Q: What is the starting design, and how does it sit on its target?

A: It is a 70-residue minibinder against a GFA family protein from Cyanophyceae. All structures and effects on binding here come from evaluating computer models, not from measurement.

Target: MLRRATFSIEIEQKIMVTGRCLCGAIEYQIELIPGQVYSCHCTLCQRAHGTAFATQALAVGDTLNFIKGKDKLTDYFSGGGYRAFCSVCGSRLMNYAEDKSQYVSVAVGGIEDNDQICPVANVCIESQRSWATEVKNIPSYKGIPKEVAE

Starting binder: NGPILMFNFVLDFKEMTIEVFHEGKLIMFMGKDGEATLKTPRVELQRRGINIKAVKEVALELREKYILNQ

The predicted pose of the binder on its target:
């Protein structure tokens, strides 16, 4: 009598998310790169976001799709890339290279249903503010470690 | 097109449960009520590039097809 069965199944690790700005004028969908979520404590992130650190998820740029409000997205060149935000409400939504196929990241705070999207490392910890607490129970690095960058 | 990973789903038809393994390690347990519990810390699974939601969805499909139905 069969009590147990084992199924060996290959699963593509595709993570599609929807994100939006505070006012709702911009909504987008994008595929995240699994395991590439980090909290950056660098001073550029602090200034750009008005926070102690910025939590961002690396994404597959060719999969970026605007459900609405692409014309409301404004960007600013800083730190070797573009920092993009909503022109209506100011929400920080994503960063990208000139060629988005090379690099896109999205701010986790704008992602719908983001309770399963957790940072796996603190980076640029040398710039951590003395009044801020880093994300606990994950590695912390000075600068951007090589394995995160690749 | 994300990376393709192999998982082993062990269905127990008497207990109506599913254990999910990746590379021999137990990562998720689905009880008879269909509720899933992680058996490996979420951060570790995410660092390994595992889409927890996709794995759970496959477990739910197997439960529907083989445990709840014929």
């Amino acid at each position: 009598m069969l009590r147990r069965a084992t199924f060996s199944i290959e699963i593509e690790q595709k993570i599609m998310v929807t994100g939006r700005c505070l006012c709702g004028a911009i909504e987008y969908q994008i595929e995240l790169i699994p395991g590439q979520v980090y909290s950056c404590h660098c001073t550029l992130c602090q200034r750009a976001h008005g926070t102690a650190f910025a939590t961002q998820a690396l994404a597959v740029g060719d999969t970026l799709n605007f459900i609405k409000g692409k014309d409301k997205l404004t960007d600013y060149f800083s730190g070797g890339g573009y920092r993009a935000f909503c022109s209506v409400c100011g929400s920080r939504l994503m960063n990208y290279a000139e060629d988005k196929s090379q690099y896109v990241s999205v701010a986790v705070g704008g992602i719908e249903d983001n309770d399963q999207i957790c940072p796996v490392a603190n980076v640029c910890i040398e710039s951590q503010r003395s009044w801020a607490t880093e994300v606990k129970n994950i590695p912390s690095y000075k600068g951007i470690p090589k394995e995160v960058a690749e | 097109n994300g990376p393709i990973l192999m998982f082993n789903f062990v269905l127990d038809f008497k207990e109506m449960t599913i254990e999910v393994f990746h590379e021999g390690k137990l990562i998720m347990f689905m009880g008879k009520d269909g509720e899933a519990t992680l058996k490996t810390p979420r951060v570790e699974l995410q660092r390994r590039g595992i889409n927890i939601k996709a794995v759970k969805e496959v477990a739910l499909e197997l439960r529907e097809k083989y445990i709840l139905n014929q």

The binder's first strand pairs antiparallel with the target's N-terminal strand through backbone hydrogen bonds. Binder Phe7, Phe9 and Leu11, joined by Val58, Leu62 and Tyr66 from the second helix, cover a hydrophobic strip made of target Phe7, Ile9 and Ile11. The binder's first helix reaches the target loop around Gln116 and Cys118. This design is the initial baseline.

Q: What does Phe7Lys + Phe9Tyr + Phe13Tyr + Tyr66Phe do to the binder?

A: Predicted affinity is much lower, and the variant has no reliable pose. In the baseline, binder Phe7 and Phe9 both lie against target Ile11, Phe13 covers target Leu2 through Ala5, and Tyr66 meets target Phe7. Adding a charge and a hydroxyl beside the isoleucine may be costly, but the changes cannot be separated.

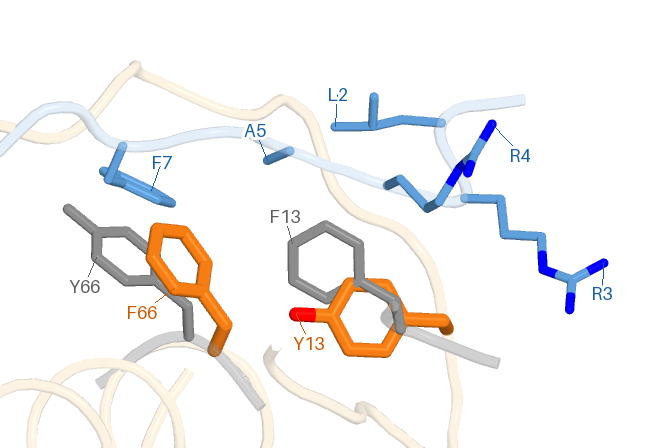
Phe13Tyr and Tyr66Phe, overlaid on the earlier pose near target Leu2 through Ala5 and Phe7, with old side chains gray, new ones orange and target residues blue. Each close-up shows one of several predicted models, with close polar atoms joined by dashes; the text counts only contacts that most of the models share.

Q: How about Leu5Phe + Phe7Tyr + Asn8Val + Leu11Val?

A: The predicted effect is neutral, so the baseline stays. Binder positions 5, 7 and 11 keep their backbone pairing and packing partners. Tyr7 adds a hydrogen bond to target Gln13, while Val8 cannot make the one Asn8 had with target Ser8. Small gains and losses may cancel.

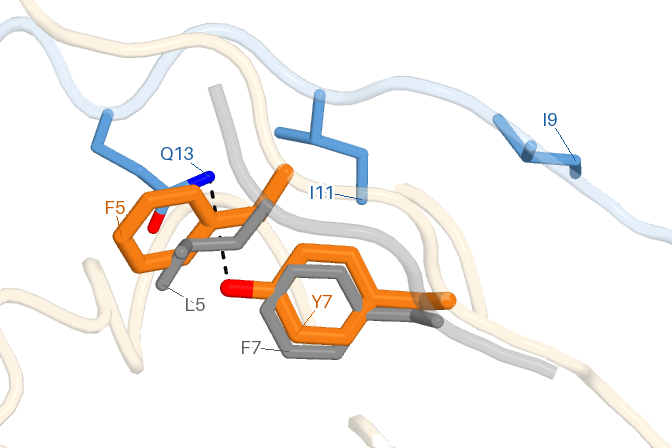
Phe7Tyr and Leu5Phe beside target Ile9, Ile11 and Gln13.

Q: And Asn1His, at the binder's N-terminus?

A: Predicted affinity is about the same, and the change is not kept. Either side chain only grazes target Glu12 and Glu31, so there is little to gain or lose.

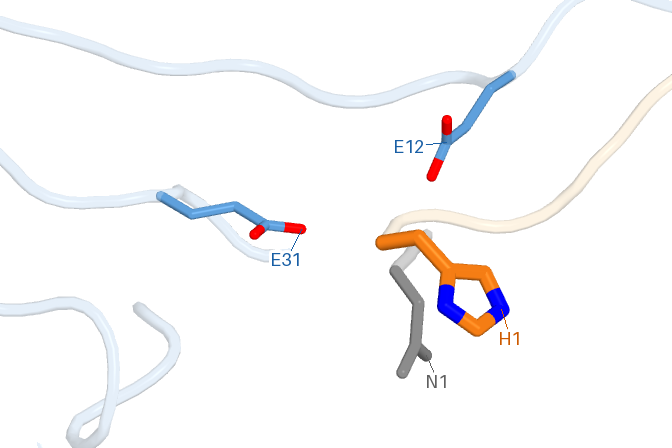
Asn1His near target Glu12 and Glu31.

Q: What comes of Asn8Asp + Glu23Lys + Gln46Met + Tyr66Glu?

A: The predicted effect is negative, and the model cannot place the variant with confidence. Methionine cannot reproduce the side-chain hydrogen bond from binder Gln46 to the backbone of target Gln116, and Glu66 substitutes a charge for a ring that lay against target Phe7. Binder Glu23 had no lasting contact. Which change matters is unresolved.

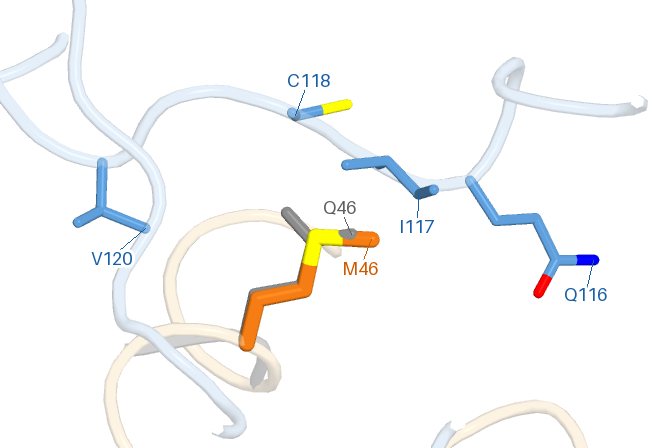
Gln46Met, overlaid on the earlier pose, with target Gln116, Ile117, Cys118 and Val120.

Q: What about Phe7Leu + Phe13Trp + Leu62Phe?

A: Predicted affinity falls sharply, with no dependable pose. The baseline has binder Phe7 against target Ile11 and Gln13, Phe13 against the target's N-terminal residues, and Leu62 against target Phe7 and Ile9. The replacements are all hydrophobic, which suggests that shape matters as well.

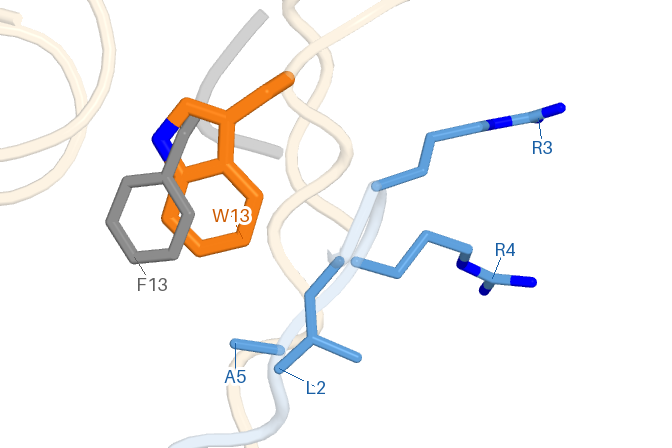
Phe13Trp beside target Leu2, Arg3, Arg4 and Ala5.

Q: What happens with Phe9Gln alone?

A: The predicted effect is strongly negative, and the pose becomes uncertain. Binder Phe9 sits mid-strand, its backbone bonded to target Phe7 and its ring against target Ile9 and Ile11. Glutamine could make the same backbone bonds, so the likely cause is a polar amide replacing a ring on that hydrophobic strip.

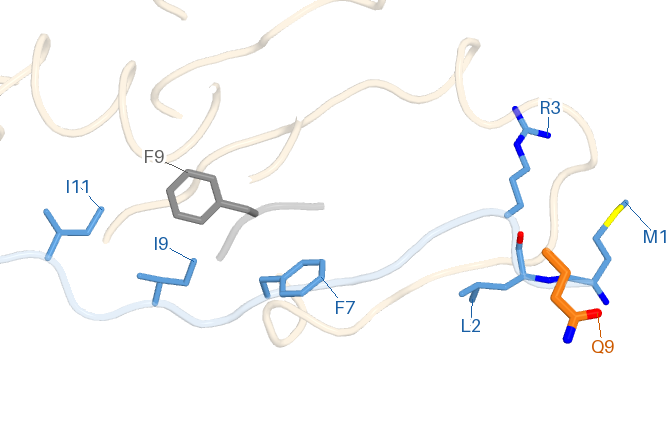
Phe9Gln, overlaid on the earlier pose, with target residues including Phe7, Ile9 and Ile11.

Q: How does Gly2Phe fare?

A: It leaves predicted affinity essentially unchanged and is not adopted. Binder Gly2 made a backbone hydrogen bond to target Glu12. Phenylalanine gives that up and lies against target Glu12, Gln13, Lys14, Glu31, Pro34 and Val60. More contact does not bring a better prediction here.

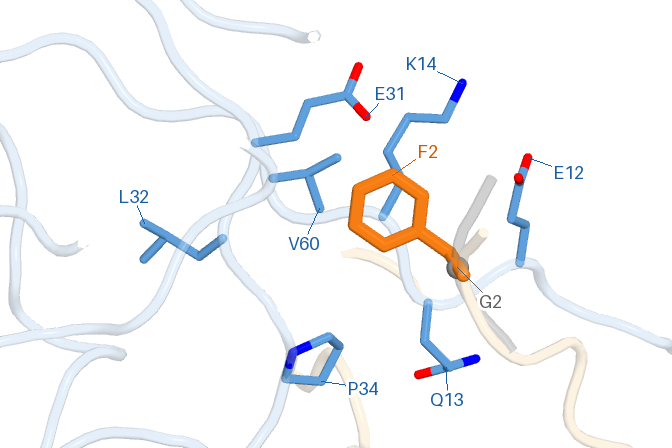
Gly2Phe among target Glu12, Gln13, Lys14, Glu31, Leu32, Pro34 and Val60.

Q: What does Asn8Glu + Lys14Glu + Gln46Ile + Val58Phe give?

A: Predicted affinity is much higher, and this becomes the baseline. Binder Lys14 had its positive charge close to target Arg3, and Glu14 turns that repulsion into a salt bridge. Ile46 trades a hydrogen bond to target Gln116 for packing against it, while still touching target Cys118. Phe58 brings a larger hydrophobic surface to target Ile9 and Ile11. Glu8 loses the bond to target Ser8.

Elsewhere, binder Arg42 gains a salt bridge to target Asp115, and binder Asn51 a hydrogen bond to target Gln116. Better charge matching and fuller packing are plausible reasons, but the credit belongs to the set.

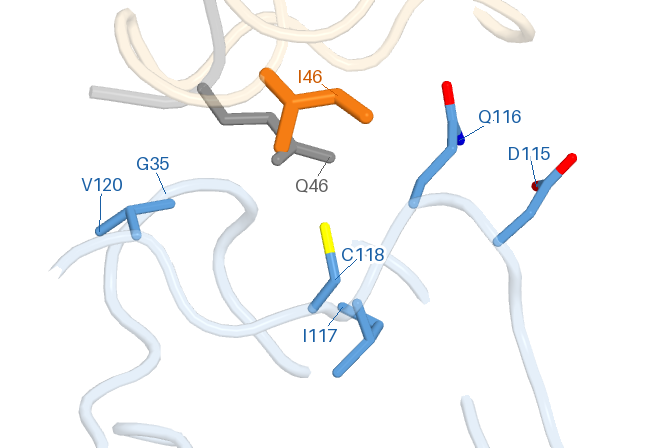
Gln46Ile with target Gly35, Asp115 through Cys118, and Val120.

Q: From there, what does Arg42Glu do?

A: It has a large negative predicted effect. The salt bridge from the binder's first helix to target Asp115 disappears, and Glu42 finds no stable partner. Binder Asn51 and Lys53 also lose hydrogen bonds to target Gln116. A negative charge facing the aspartate probably loosens this whole patch.

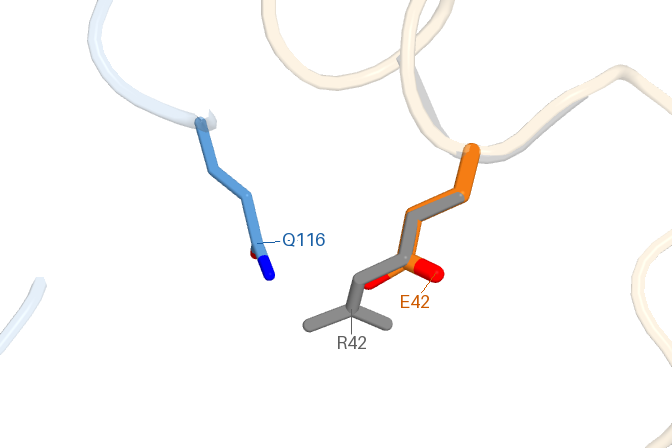
Arg42Glu near target Gln116, with the old binder overlaid on the new pose.

Q: And Gly2Phe on the current baseline?

A: Predicted affinity is higher, and the change is carried forward. The ring again replaces the backbone bond to target Glu12 with packing on target Glu12 through Lys14, Glu31 and Val60, but now reaches target Ile33 and Thr63 instead of Pro34. That altered seating may explain why it helps this time. A change's value can depend on the rest of the binder.

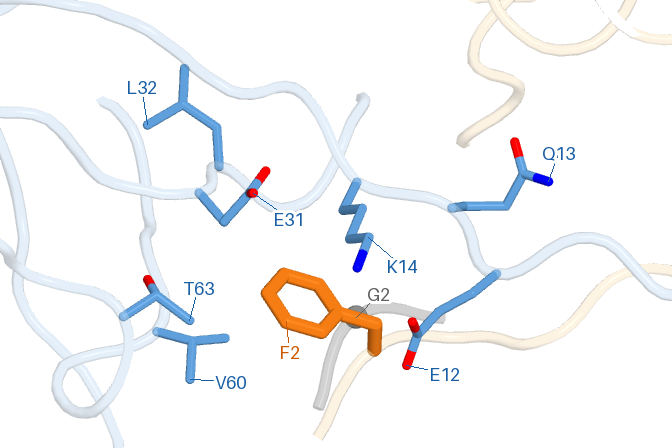
Gly2Phe among target Glu12, Gln13, Lys14, Glu31, Leu32, Val60 and Thr63.

Q: What is the result of Leu11Trp?

A: Predicted affinity is lower, so leucine stays. Binder Trp11 keeps the backbone bond to target Ala5 but loses the packing against target Phe7. Both leucine and valine made that contact, so the indole may be too bulky to settle there.

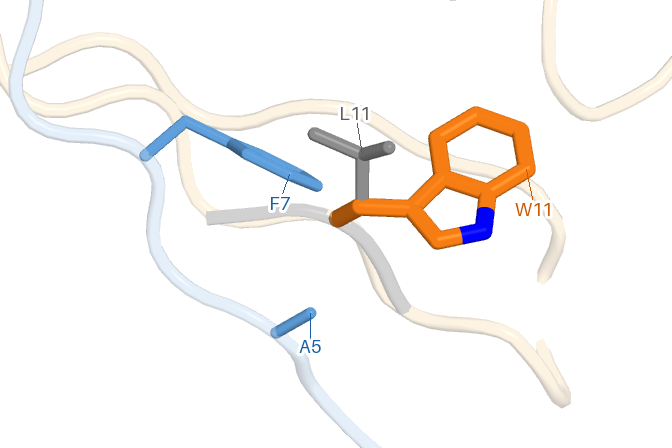
Leu11Trp beside target Ala5 and Phe7.

Q: How does Phe7Ser + Leu11Met + Phe58Trp + Leu62Val turn out?

A: The predicted effect is heavily negative, with no trustworthy pose. All these binder positions covered the strip of target Phe7, Ile9 and Ile11. Ser7 and Val62 remove bulk, Trp58 adds it and Met11 changes shape, so together they probably spoil the fit.

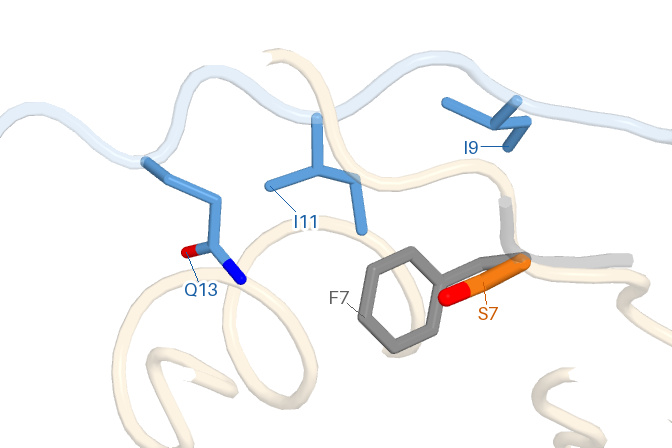
Phe7Ser beside target Ile9, Ile11 and Gln13.

Q: What about Glu8Asp + Arg42Lys + Val43Pro?

A: The predicted effect is positive, making this the new baseline. Binder Glu8 only skimmed the target strand, whereas the shorter Asp8 rests against target Thr6 and hydrogen-bonds to target Ser8. Lys42 keeps the salt bridge to target Asp115 and also packs against it. Neither valine nor proline at binder position 43 holds a contact here, so any contribution would likely be indirect. This step alone cannot apportion the gain.

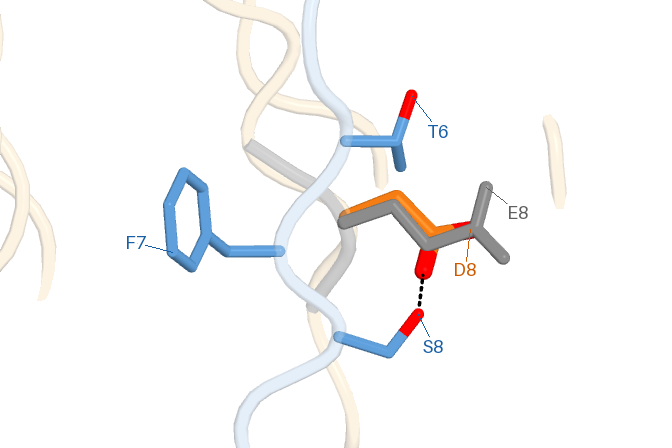
Glu8Asp beside target Thr6, Phe7 and Ser8.

Q: What does Phe13Tyr do by itself?

A: Predicted affinity holds level, and Phe13 stays. Either ring lies against target Arg3, Arg4 and Ala5, with the same backbone bond to Arg3. The hydroxyl appears harmless, which suggests the other changes caused the first step's loss, although the baseline differed then.

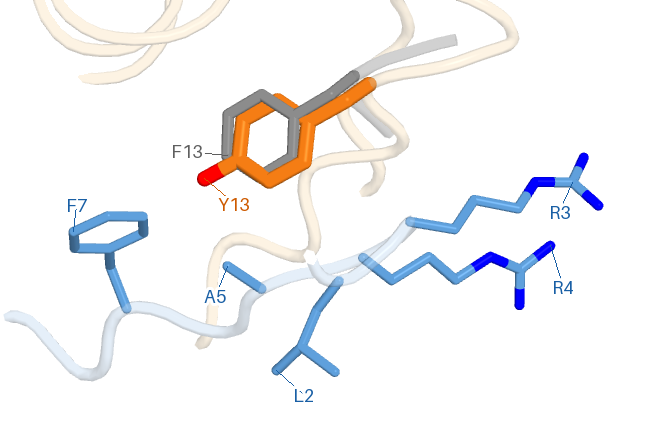
Phe13Tyr with target Leu2 through Ala5 and Phe7.

Q: And the reversal Lys42Arg?

A: The predicted effect is negligible, so lysine remains. Arginine loses the packing on target Asp115 but keeps the salt bridge, suggesting that positive charge is what counts. It also hints that the gain from Glu8Asp + Arg42Lys + Val43Pro came from position 8, position 43 or both.

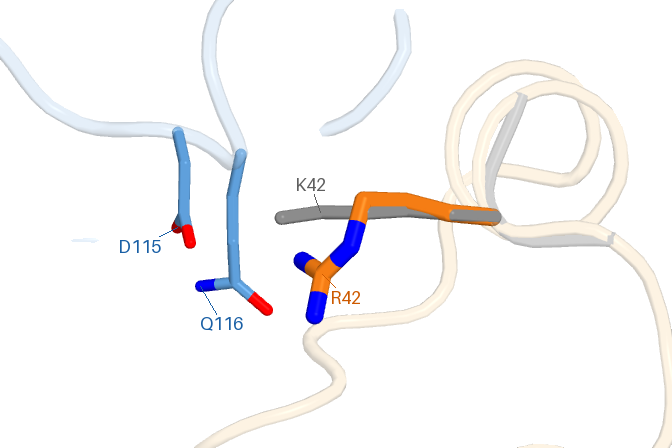
Lys42Arg near target Asp115 and Gln116.

Q: What follows from Phe2Met + Leu5Phe + Lys42Arg + Arg47Lys?

A: Predicted affinity drops a long way. Of the broad patch under binder Phe2, Met2 keeps only target Lys14. Lys47 loses the contact Arg47 had with target Val120, Arg42 now scarcely reaches target Asp115, and binder Ile46 and Asn51 lose contacts with target Gln116. Phe5 keeps leucine's partners. Since Leu5Phe and Lys42Arg each appeared in neutral steps, positions 2 and 47 are the likelier causes, though neither is isolated.

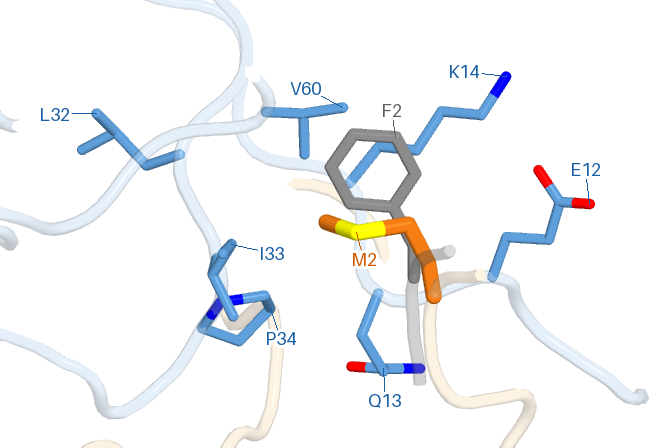
Phe2Met with target Glu12, Gln13, Lys14, Leu32, Ile33, Pro34 and Val60.

Q: How about Ile4Leu + Phe9Asp + Asp12Ser + Asn51Met?

A: A large negative effect is predicted, and no clear pose emerges. Asp9 puts a charge where the binder's ring covered target Ile9 and Ile11. Ser12 cannot form the salt bridges to target Arg3 and Arg4, and Met51 lacks the amide that hydrogen-bonded around target Lys14 and Gln116. Leu4 is a milder swap beside target Glu10. Given Phe9Gln, position 9 might be enough to explain the loss.

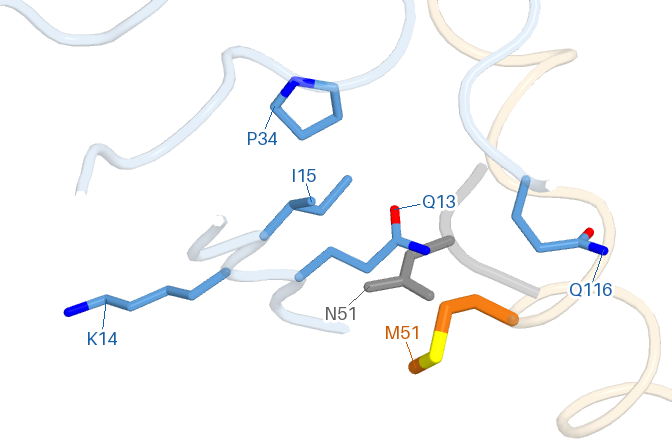
Asn51Met with target Gln13, Lys14, Ile15, Pro34 and Gln116.

Q: What does Leu5Trp + Leu11Phe + Asp12Arg do?

A: Predicted affinity is far lower, with the pose left in doubt. Binder Asp12 paired with target Arg3 and Arg4, which an arginine would be expected to repel. Trp5 and Phe11 also add bulk where leucines met target Gln13 and Phe7, respectively. Both charge and crowding may contribute.

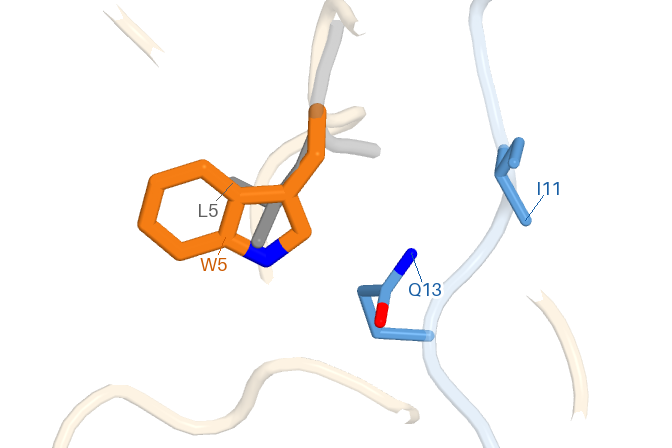
Leu5Trp, overlaid on the earlier pose, beside target Ile11 and Gln13.

Q: Which design comes out best overall?

A: The baseline reached with Glu8Asp + Arg42Lys + Val43Pro. Relative to the start, it carries Gly2Phe + Asn8Asp + Lys14Glu + Arg42Lys + Val43Pro + Gln46Ile + Val58Phe. Its predicted affinity is much higher, and its interface is modelled with confidence.

Final binder: NFPILMFDFVLDFEEMTIEVFHEGKLIMFMGKDGEATLKTPKPELIRRGINIKAVKEFALELREKYILNQ

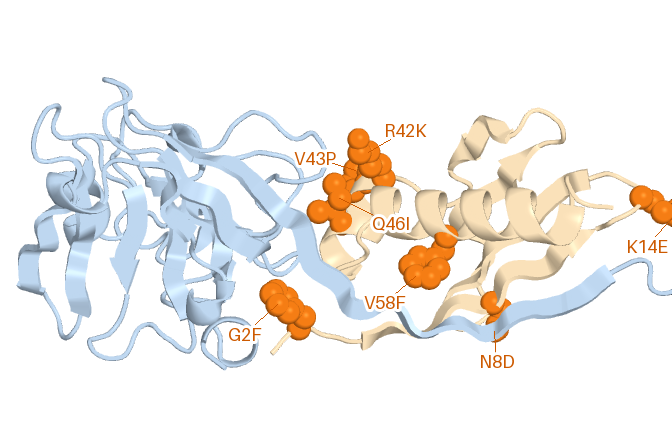
The whole final complex, with the target pale blue, the binder pale orange and the side chains that differ from the start as orange spheres.

Q: So what does this target want from a binder?

A: The predictions favor a strand paired along the target's N-terminal strand, with well-fitted hydrophobic cover for target Phe7, Ile9 and Ile11. That means Phe at binder position 9, an aromatic at 7 and a modest aliphatic residue at 11, backed in the best design by Phe58, Leu62 and Tyr66. Phe or Tyr suits position 13, and Phe2 can add packing near target Ile33 and Val60, depending on context.

They also favor matched charges: acidic binder residues at 12, 14 and 15 facing target Arg3 and Arg4, and Lys or Arg at 42 facing target Asp115. Binder Ile46, Arg47 and Asn51 hold the target's Gln116 to Val120 region, and Asp8 bonds to target Ser8, though their separate contributions are untested.

The clearest things to avoid are a polar side chain at binder position 9, tryptophan at 11 and a negative charge at 42. Combined changes also caution against positive charges near the target's arginines and against reshaping several hydrophobic positions at once.